Biochemist: What surface does this antibody Fv cover on its target, a VWFC domain-containing protein from Steinernema?

Structural biologist: Strands bearing exposed hydrophobic side chains, and neighbouring loops containing proline and arginine. Every structure and binding outcome here comes from computation, with nothing measured.

Biochemist: These are the sequences, numbered sequentially along each chain.

Target: MNVLIPLFFAVLVSAQAERSYLPGSWSAWTNVCTDVCGLCGTTVRIRRCLAGTCVGDVREDTKERCGPELCPFPRRTCCGSAKPGREGKHIVCVEPANA

Starting Fv: VH: EVQLQESGPSLVKPSQTLSLTCSVTGDSITRGKWSWIRKFPGNKLEYMGYISPDGDTYYHPSLKSRISITRDTSKNQHYLQLSSVTTEDTATYYCANLDKDYWGEGTLVTVSA VL: DIVLTQSPATLSVTPGDSVSLSCRASQSVDLLLHWYQQKSHESPRLLIKYVFILESGIPSRFSGSGSGTDFTLSINSVETEDFGMYFCQQAHGTTLTFGGGTKLEIK

A model of the two together, with the target as the first chain:
């Protein structure tokens, strides 16, 4: 029963290093929508380095649209090509089917 | 490099219409929201309104009867018109795209008899 | 409209001091709170977005904290280039609003 120490050690060091990455402790990601209504926003994920030196980004801009609630007056109800439509039992801004 | 430049008269008489032009180079005004913001003496900032990519506008309710924001996409310019001005409209006027942190240099407009 | 109240109105400090600037919202703005700097004869400049995300090119001595209605901009070891006006801005309400500003000036 012989384990190849160099390769197994490299894999273990990588796994141990991830568990031992507490010096660079990240908070959980929090999703923020760049606008609150009209399907006008996109989702940004943000996090903070809570301790040590963190590797990676604090912010990730996604292309996922968000904020589907209808905008109240005086704002336009939905942005761009989005229009009021049904999602479940709620009326929200949706993209037209042939968008 | 994106540049925004305000232009128009620096002195306007009460009851007249204030008209400003924002000339944009380096990006297209058909993308994103293009806004007007003003800074009063005493350093108070007021968001006045925007024009959106589809040409729709939003105006602050306190200004809605007096403000017009329009654009000419062939010139890559957008415009502010503020009617029936009083001395309380004296401010530095900025054009901006807040999503991109683009700001013009600002232009001081004084309303005085 | 959501009212943003900044305090103090003026903060007089010596370079090297560490300072905190307060912004309080009349109702929750979630994380949609941003900080701008404006120096004399310049346009506003975005420092911090979403409460605590430092914009590219902004020195690490700037930081932001808070949530909901209470927010703080902190400057660790103020430098001479930091003097000027600081504004918070919210993007949660139907109308974007700015705080009244804090003037950071040399003592």
């Amino acid at each position: 029963m012989n384990v190849l120490i160099p390769l197994f050690f490299a894999v273990l060091v990588s796994a141990q290093a991830e568990r031992s990455y507490l010096p660079g402790s990240w908070s959980a990601w929090t999703n923020v929508c760049t606008d609150v209504c009209g399907l006008c926003g996109t989702t940004v994920r943000i996090r903070r380095c809570l301790a040590g030196t963190c590797v990676g980004d604090v912010r990730e801009d996604t292309k996922e649209r968000c904020g589907p609630e209808l905008c109240p007056f005086p704002r336009r109800t939905c942005c761009g090509s989005a229009k009021p439509g049904r999602e479940g039992k709620h009326i929200v801004c949706v993209e037209p089917a042939n968008a | 490099e994106v540049q925004l430049q305000e232009s128009g008269p620096s002195l306007v008489k009460p009851s007249q219409t204030l008209s400003l032009t924002c000339s944009v180079t380096g990006d297209s005004i058909t993308r994103g929201k293009w806004s007007w913001i003003r800074k009063f003496p005493g350093n108070k900032l007021e968001y006045m309104g925007y024009i959106s990519p589809d040409g729709d506008t939003y105006y602050h309710p306190s200004l809605k009867s007096r403000i017009s924001i329009t654009r000419d996409t062939s010139k890559n310019q957008h415009y502010l018109q503020l009617s029936s001005v009083t001395t309380e409209d004296t401010a530095t006027y900025y054009c901006a795209n807040l999503d991109k942190d683009y700001w013009g240099e600002g232009t001081l407009v004084t309303v005085s008899a | 409209d959501i009212v943003l109240t900044q305090s103090p109105a003026t903060l007089s400090v010596t370079p090297g001091d560490s300072v905190s600037l307060s912004c309080r919202a009349s109702q929750s703005v979630d994380l949609l709170l941003h900080w701008y700097q404006q120096k004399s004869h310049e346009s506003p400049r975005l420092l911090i977005k979403y409460v605590f995300i430092l914009e590219s090119g902004i020195p690490s001595r700037f930081s932001g904290s808070g949530s909901g209605t209470d927010f703080t901009l902190s400057i660790n070891s103020v430098e001479t280039e930091d003097f000027g006006m600081y504004f918070c801005q919210q993007a949660h309400g139907t109308t974007l609003t700015f705080g009244g500003g804090t003037k950071l000036e040399i003592k």

With this as the parent, do heavy Tyr50 to Phe, heavy Asp54 to Glu and light Tyr50 to Phe help or hurt?

Structural biologist: They hurt predicted binding badly. In the parent, heavy Tyr50 grazes target Arg75, heavy Asp54 forms a salt bridge with target Arg76, and light Tyr50 rests on target Val32 and Ile46. The mutant has no reliable pose, so I cannot separate the lost hydroxyls from the longer acid.

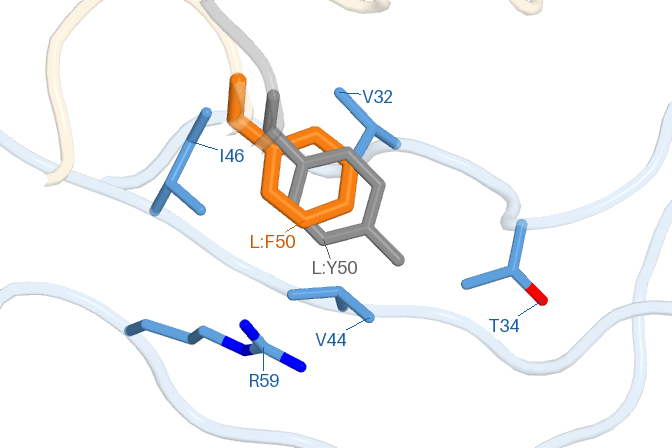
Light Tyr50 to Phe near target Val32 and Ile46, with the old side chain gray, the new orange and target residues blue. Throughout, dashed lines are the polar contacts of just the one model drawn; the description keeps to bonds found in a majority of the models.

Biochemist: Is the light Tyr50 to His mutant a stronger binder?

Structural biologist: No, it is predicted to be weaker, and its placement is uncertain. A smaller, more polar ring probably covers target Val32 and Ile46 less well.

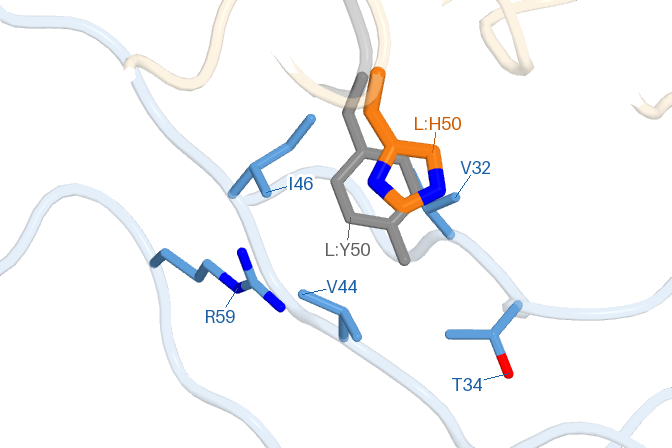
Light Tyr50 to His, overlaid on the parent's pose, near target Val32 and Ile46.

Biochemist: Does it bind better with heavy Asp56 to Glu, light Ile53 to Met and light Glu55 to Asp?

Structural biologist: No, much worse by prediction. Heavy Asp56 and light Glu55 pair with target Arg76 and Arg59 respectively, while light Ile53 lies against target Ile46 and Val58. The charges are preserved, so reach or shape may matter, but no dependable pose emerges.

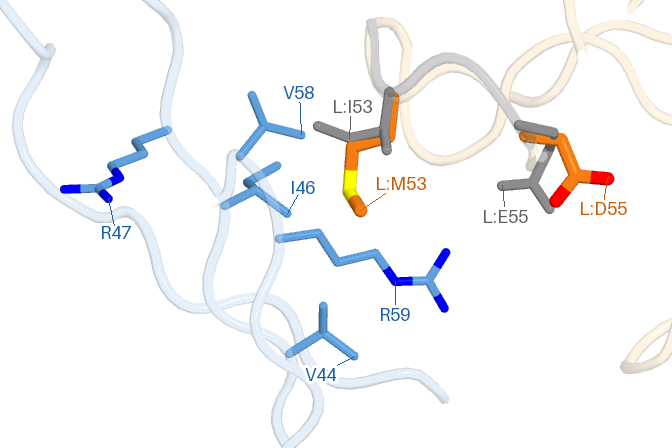
Light Ile53 to Met and Glu55 to Asp, overlaid on the parent's pose, near target Ile46, Val58 and Arg59.

Biochemist: What would you anticipate from light Leu32 to Arg with light Phe52 to Asp?

Structural biologist: A steep decline in predicted binding. Light Leu32 brushes target Val32, Cys33 and Val36, and light Phe52 lies on target Ile46 and Arg48. Burying charge in these places could be costly, though the mutant's contacts are unresolved.

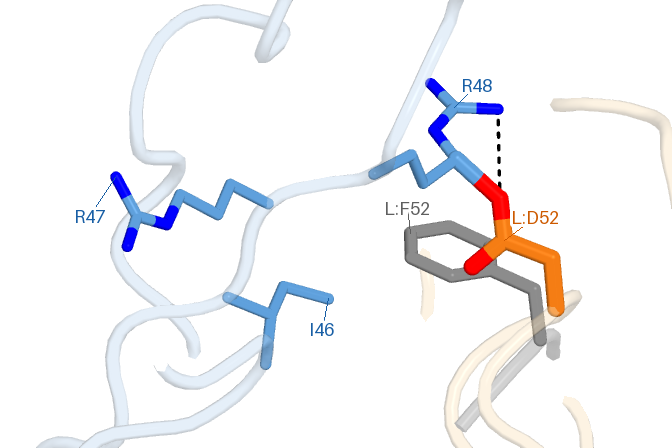
Light Phe52 to Asp beside target Ile46 and Arg48.

Biochemist: Does light Phe52 to Glu help or hurt?

Structural biologist: Neither, in the prediction, so the parent stays. Glutamate gives up target Ile46 and only skims Arg48, while light His92 gains contact with target Val36, perhaps compensating. A ring at light 52 appears dispensable here.

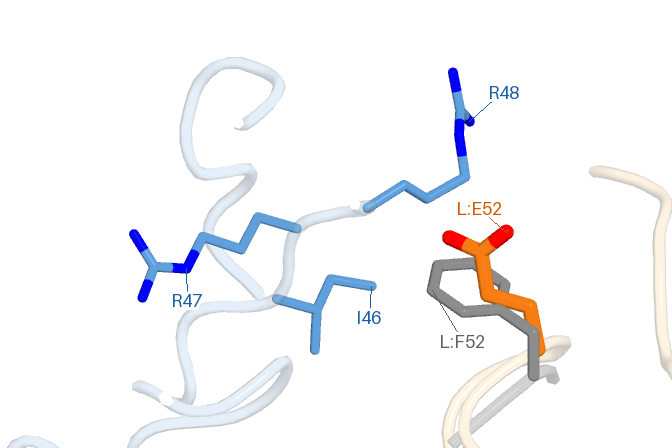
Light Phe52 to Glu beside target Ile46 and Arg48.

Biochemist: Is the mutant with heavy Asp54 to Glu and light Phe52 to Tyr a stronger binder?

Structural biologist: Yes, it is predicted to be stronger, and becomes the parent. Heavy Glu54 trades the salt bridge with target Arg76 for contact with Gly80. Light Tyr52 keeps target Ile46 and Arg48, and light His92 settles against target Val36. The acid's extra reach may help, but neither edit can be credited alone.

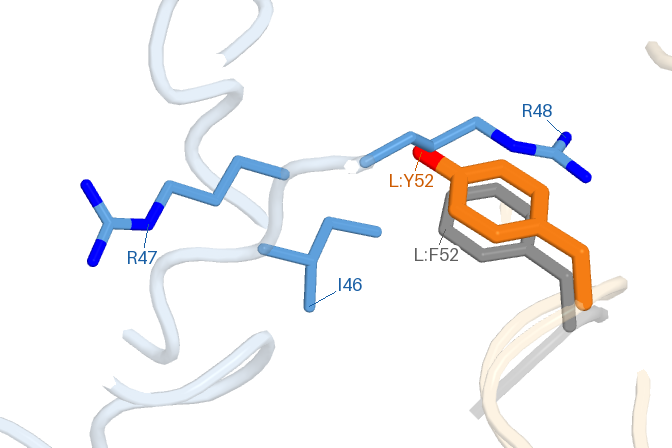
Light Phe52 to Tyr beside target Ile46 and Arg48.

Biochemist: Does it bind better with heavy Glu54 to Arg, light Leu31 to Ile and light Tyr52 to His?

Structural biologist: No, far worse in the model, with no trustworthy pose. In the parent, heavy Glu54 meets target Gly80, light Leu31 meets target Val32, and light Tyr52 covers target Ile46 and Arg48. Repulsion between the new arginine and target Arg76 is one possibility, alongside altered packing.

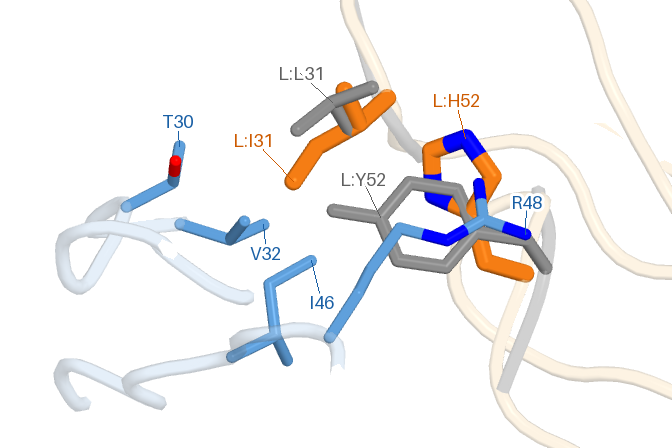
Light Tyr52 to His and Leu31 to Ile, overlaid on the parent's pose, near target Val32, Ile46 and Arg48.

Biochemist: What would you expect from heavy Glu54 to Thr, light Leu32 to Met and light Tyr52 to Val?

Structural biologist: A large drop in computed binding. Threonine may fall short of target Gly80, valine offers less surface to target Ile46 and Arg48, and methionine replaces a leucine that skirts target Val32 to Val36. Without a firm pose, the cause stays open.

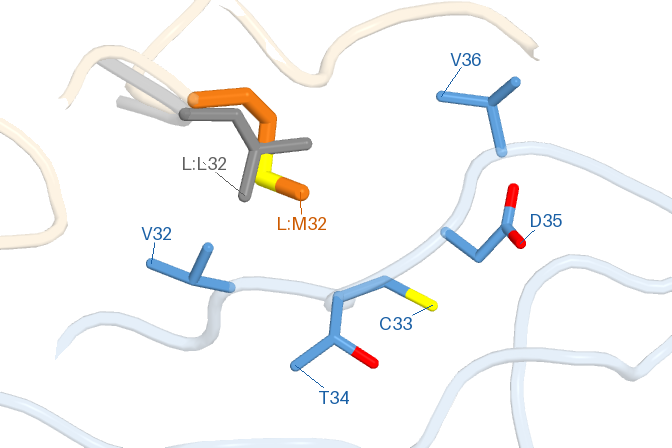
Light Leu32 to Met, overlaid on the parent's pose, near target Val32, Thr34 and Val36.

Biochemist: Does light Tyr50 to Ile help or hurt?

Structural biologist: It hurts predicted binding severely. This parent's tyrosine spans target Val32, Val44 and Ile46, whereas the mutant cannot be placed reliably. I infer that hydrophobicity alone is insufficient and the patch needs a broad face.

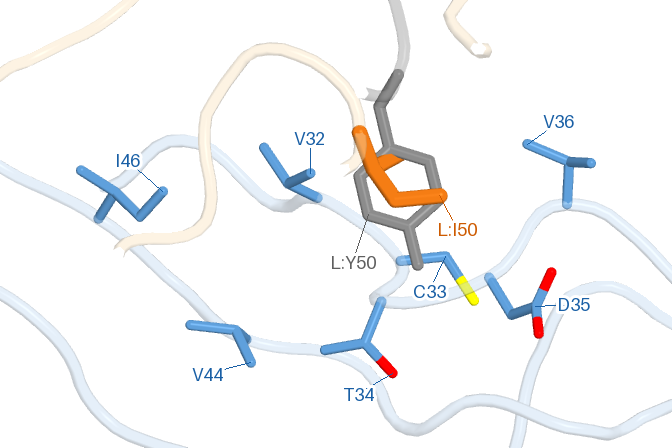
Light Tyr50 to Ile near target Val32, Val44 and Ile46.

Biochemist: Is the mutant with heavy Tyr58 to Phe and light Leu31 to Arg a stronger binder?

Structural biologist: No, it is modelled as much weaker, with an uncertain pose. Heavy Tyr58 leans on target Pro74 and Arg75, and light Leu31 on target Val32. A charge against that valine looks unfavorable, although the missing hydroxyl could contribute.

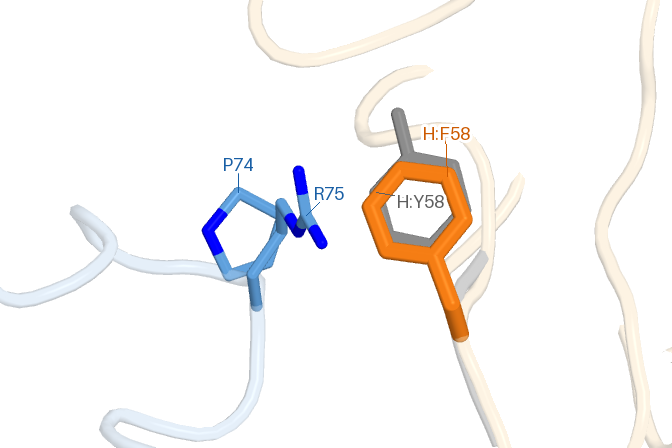
Heavy Tyr58 to Phe, overlaid on the parent's pose, beside target Pro74 and Arg75.

Biochemist: Does it bind better with heavy Asp56 to Ala, light Glu55 to Asp and light Ala91 to Ser?

Structural biologist: No, the prediction is far worse. Alanine at heavy 56 cannot keep the salt bridge to target Arg76, and the shorter light-chain acid may struggle to reach target Arg59. Light Ala91 has no consistent target contact. No convincing pose confirms these explanations.

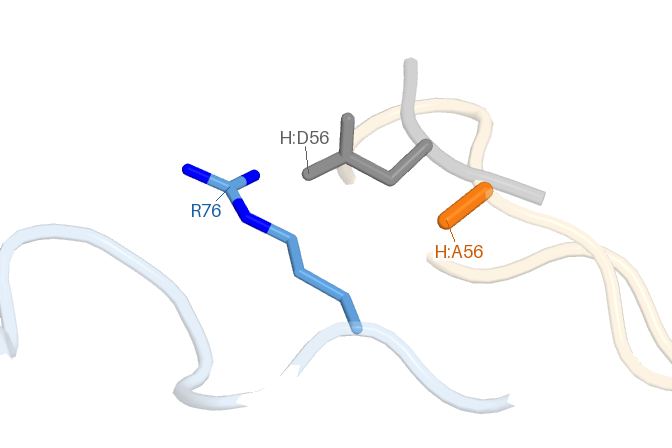
Heavy Asp56 to Ala beside target Arg76.

Biochemist: What would you anticipate from light Tyr50 to Trp?

Structural biologist: An improvement in predicted binding, making this the parent. Tryptophan retains target Val32, Val44 and Ile46 and adds Arg59, which light Ile53 stops contacting. The larger ring system probably covers the patch more fully, consistent with histidine and isoleucine faring poorly.

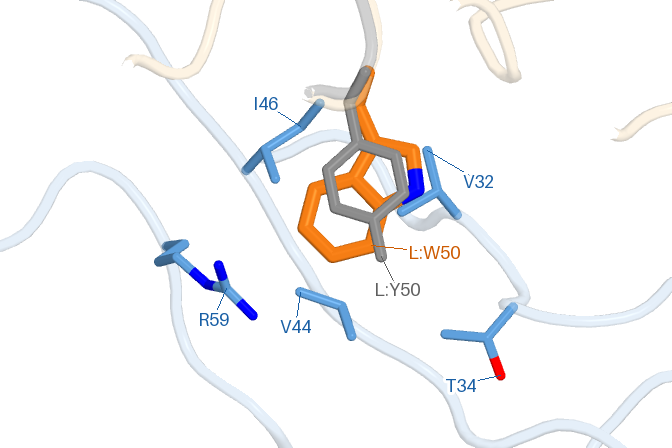
Light Tyr50 to Trp near target Val32, Val44, Ile46 and Arg59.

Biochemist: Do heavy Pro53 to Phe and light His92 to Asp help or hurt?

Structural biologist: They hurt greatly in the prediction, leaving no settled pose. Heavy Pro53 makes no regular target contact, and light His92 only grazes target Val36, so the contacts explain little. Replacing proline might reshape CDR-H2.

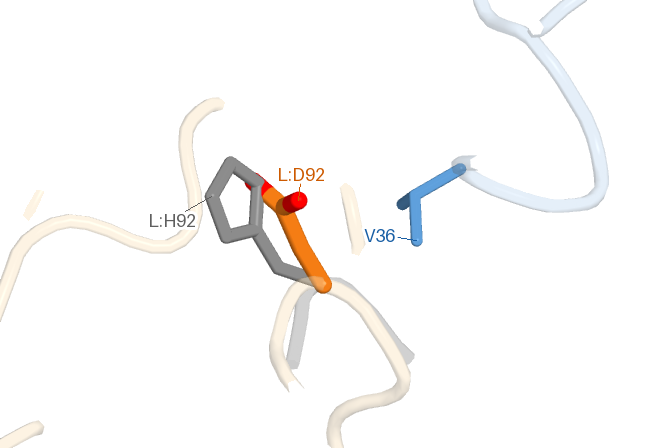
Light His92 to Asp, overlaid on the parent's pose, beside target Val36.

Biochemist: Is the mutant with heavy Tyr50 to Arg, heavy Asp56 to Ser and light Ile53 to Glu a stronger binder?

Structural biologist: No, it is predicted to be far weaker. In the parent, heavy Tyr50 hydrogen-bonds to target Arg75, heavy Asp56 pairs with target Arg76, and light Ile53 touches target Ile46 and Val58. The mutant's pose is unclear, but it plausibly adds repulsion, loses a salt bridge and puts charge against hydrophobic residues.

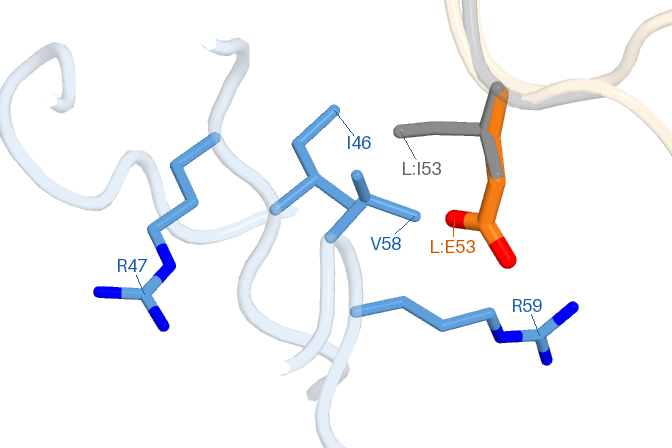
Light Ile53 to Glu, overlaid on the parent's pose, near target Ile46 and Val58.

Biochemist: Does it bind better with heavy Tyr58 to Leu, light Tyr52 to Phe and light Ile53 to Val?

Structural biologist: Yes, far better by prediction, and all three carry forward. Heavy Leu58 keeps target Pro74 and Arg75, light Phe52 keeps target Ile46, Arg47 and Arg48, and light Val53 retains target Ile46 but releases Val58. Light Leu32 gains packing on target Thr34, while light Thr94 leaves target Pro72. Smaller side chains may let the surfaces seat better, but these shifts do not clearly explain so large a gain.

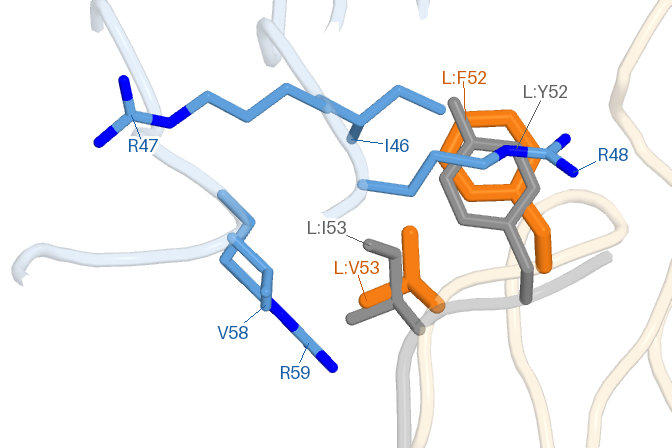
Light Tyr52 to Phe and Ile53 to Val near target Ile46, Arg48 and Val58.

Biochemist: Which design is best overall?

Structural biologist: That mutant, with a confidently modelled interface and far better predicted binding than the start. It carries heavy Glu54 and Leu58 and light Trp50 and Val53, with light Phe52 restored.

Final Fv: VH: EVQLQESGPSLVKPSQTLSLTCSVTGDSITRGKWSWIRKFPGNKLEYMGYISPEGDTLYHPSLKSRISITRDTSKNQHYLQLSSVTTEDTATYYCANLDKDYWGEGTLVTVSA VL: DIVLTQSPATLSVTPGDSVSLSCRASQSVDLLLHWYQQKSHESPRLLIKWVFVLESGIPSRFSGSGSGTDFTLSINSVETEDFGMYFCQQAHGTTLTFGGGTKLEIK

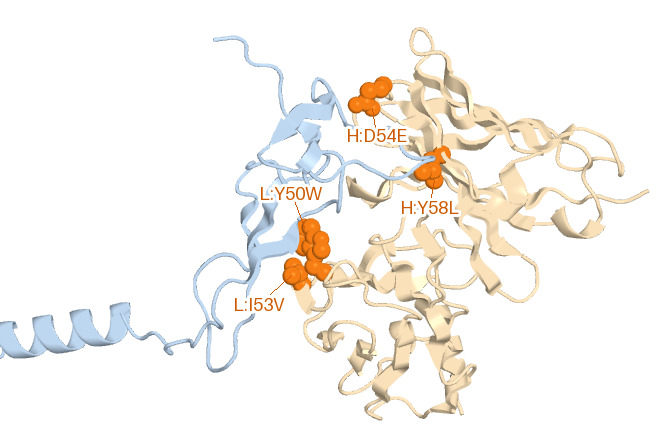
The final complex, with the target pale blue, the binder pale orange and side chains differing from the start as orange spheres.

Biochemist: So what does this target want?

Structural biologist: The predictions favor a broad aromatic at light 50, best tryptophan, over target Val32, Val44, Ile46 and Arg59. Around it they favor hydrophobic side chains at light 31, 32, 52 and 53, though 52 tolerates glutamate. Leucine at heavy 58 suffices against target Pro74 and Arg75.

They also favor keeping the salt bridges from heavy Asp56 to target Arg76, light Glu55 to target Arg59 and heavy Lys33 to target Asp35, with heavy Glu54 hydrogen-bonding to the backbone of target Gly80. The clearest thing to avoid is a smaller side chain at light 50. Less certainly, since those edits come in combinations, the predictions discourage removing or shortening the acids, adding arginine near target Arg75 and Arg76, and placing charge at light 31, 32 or 53.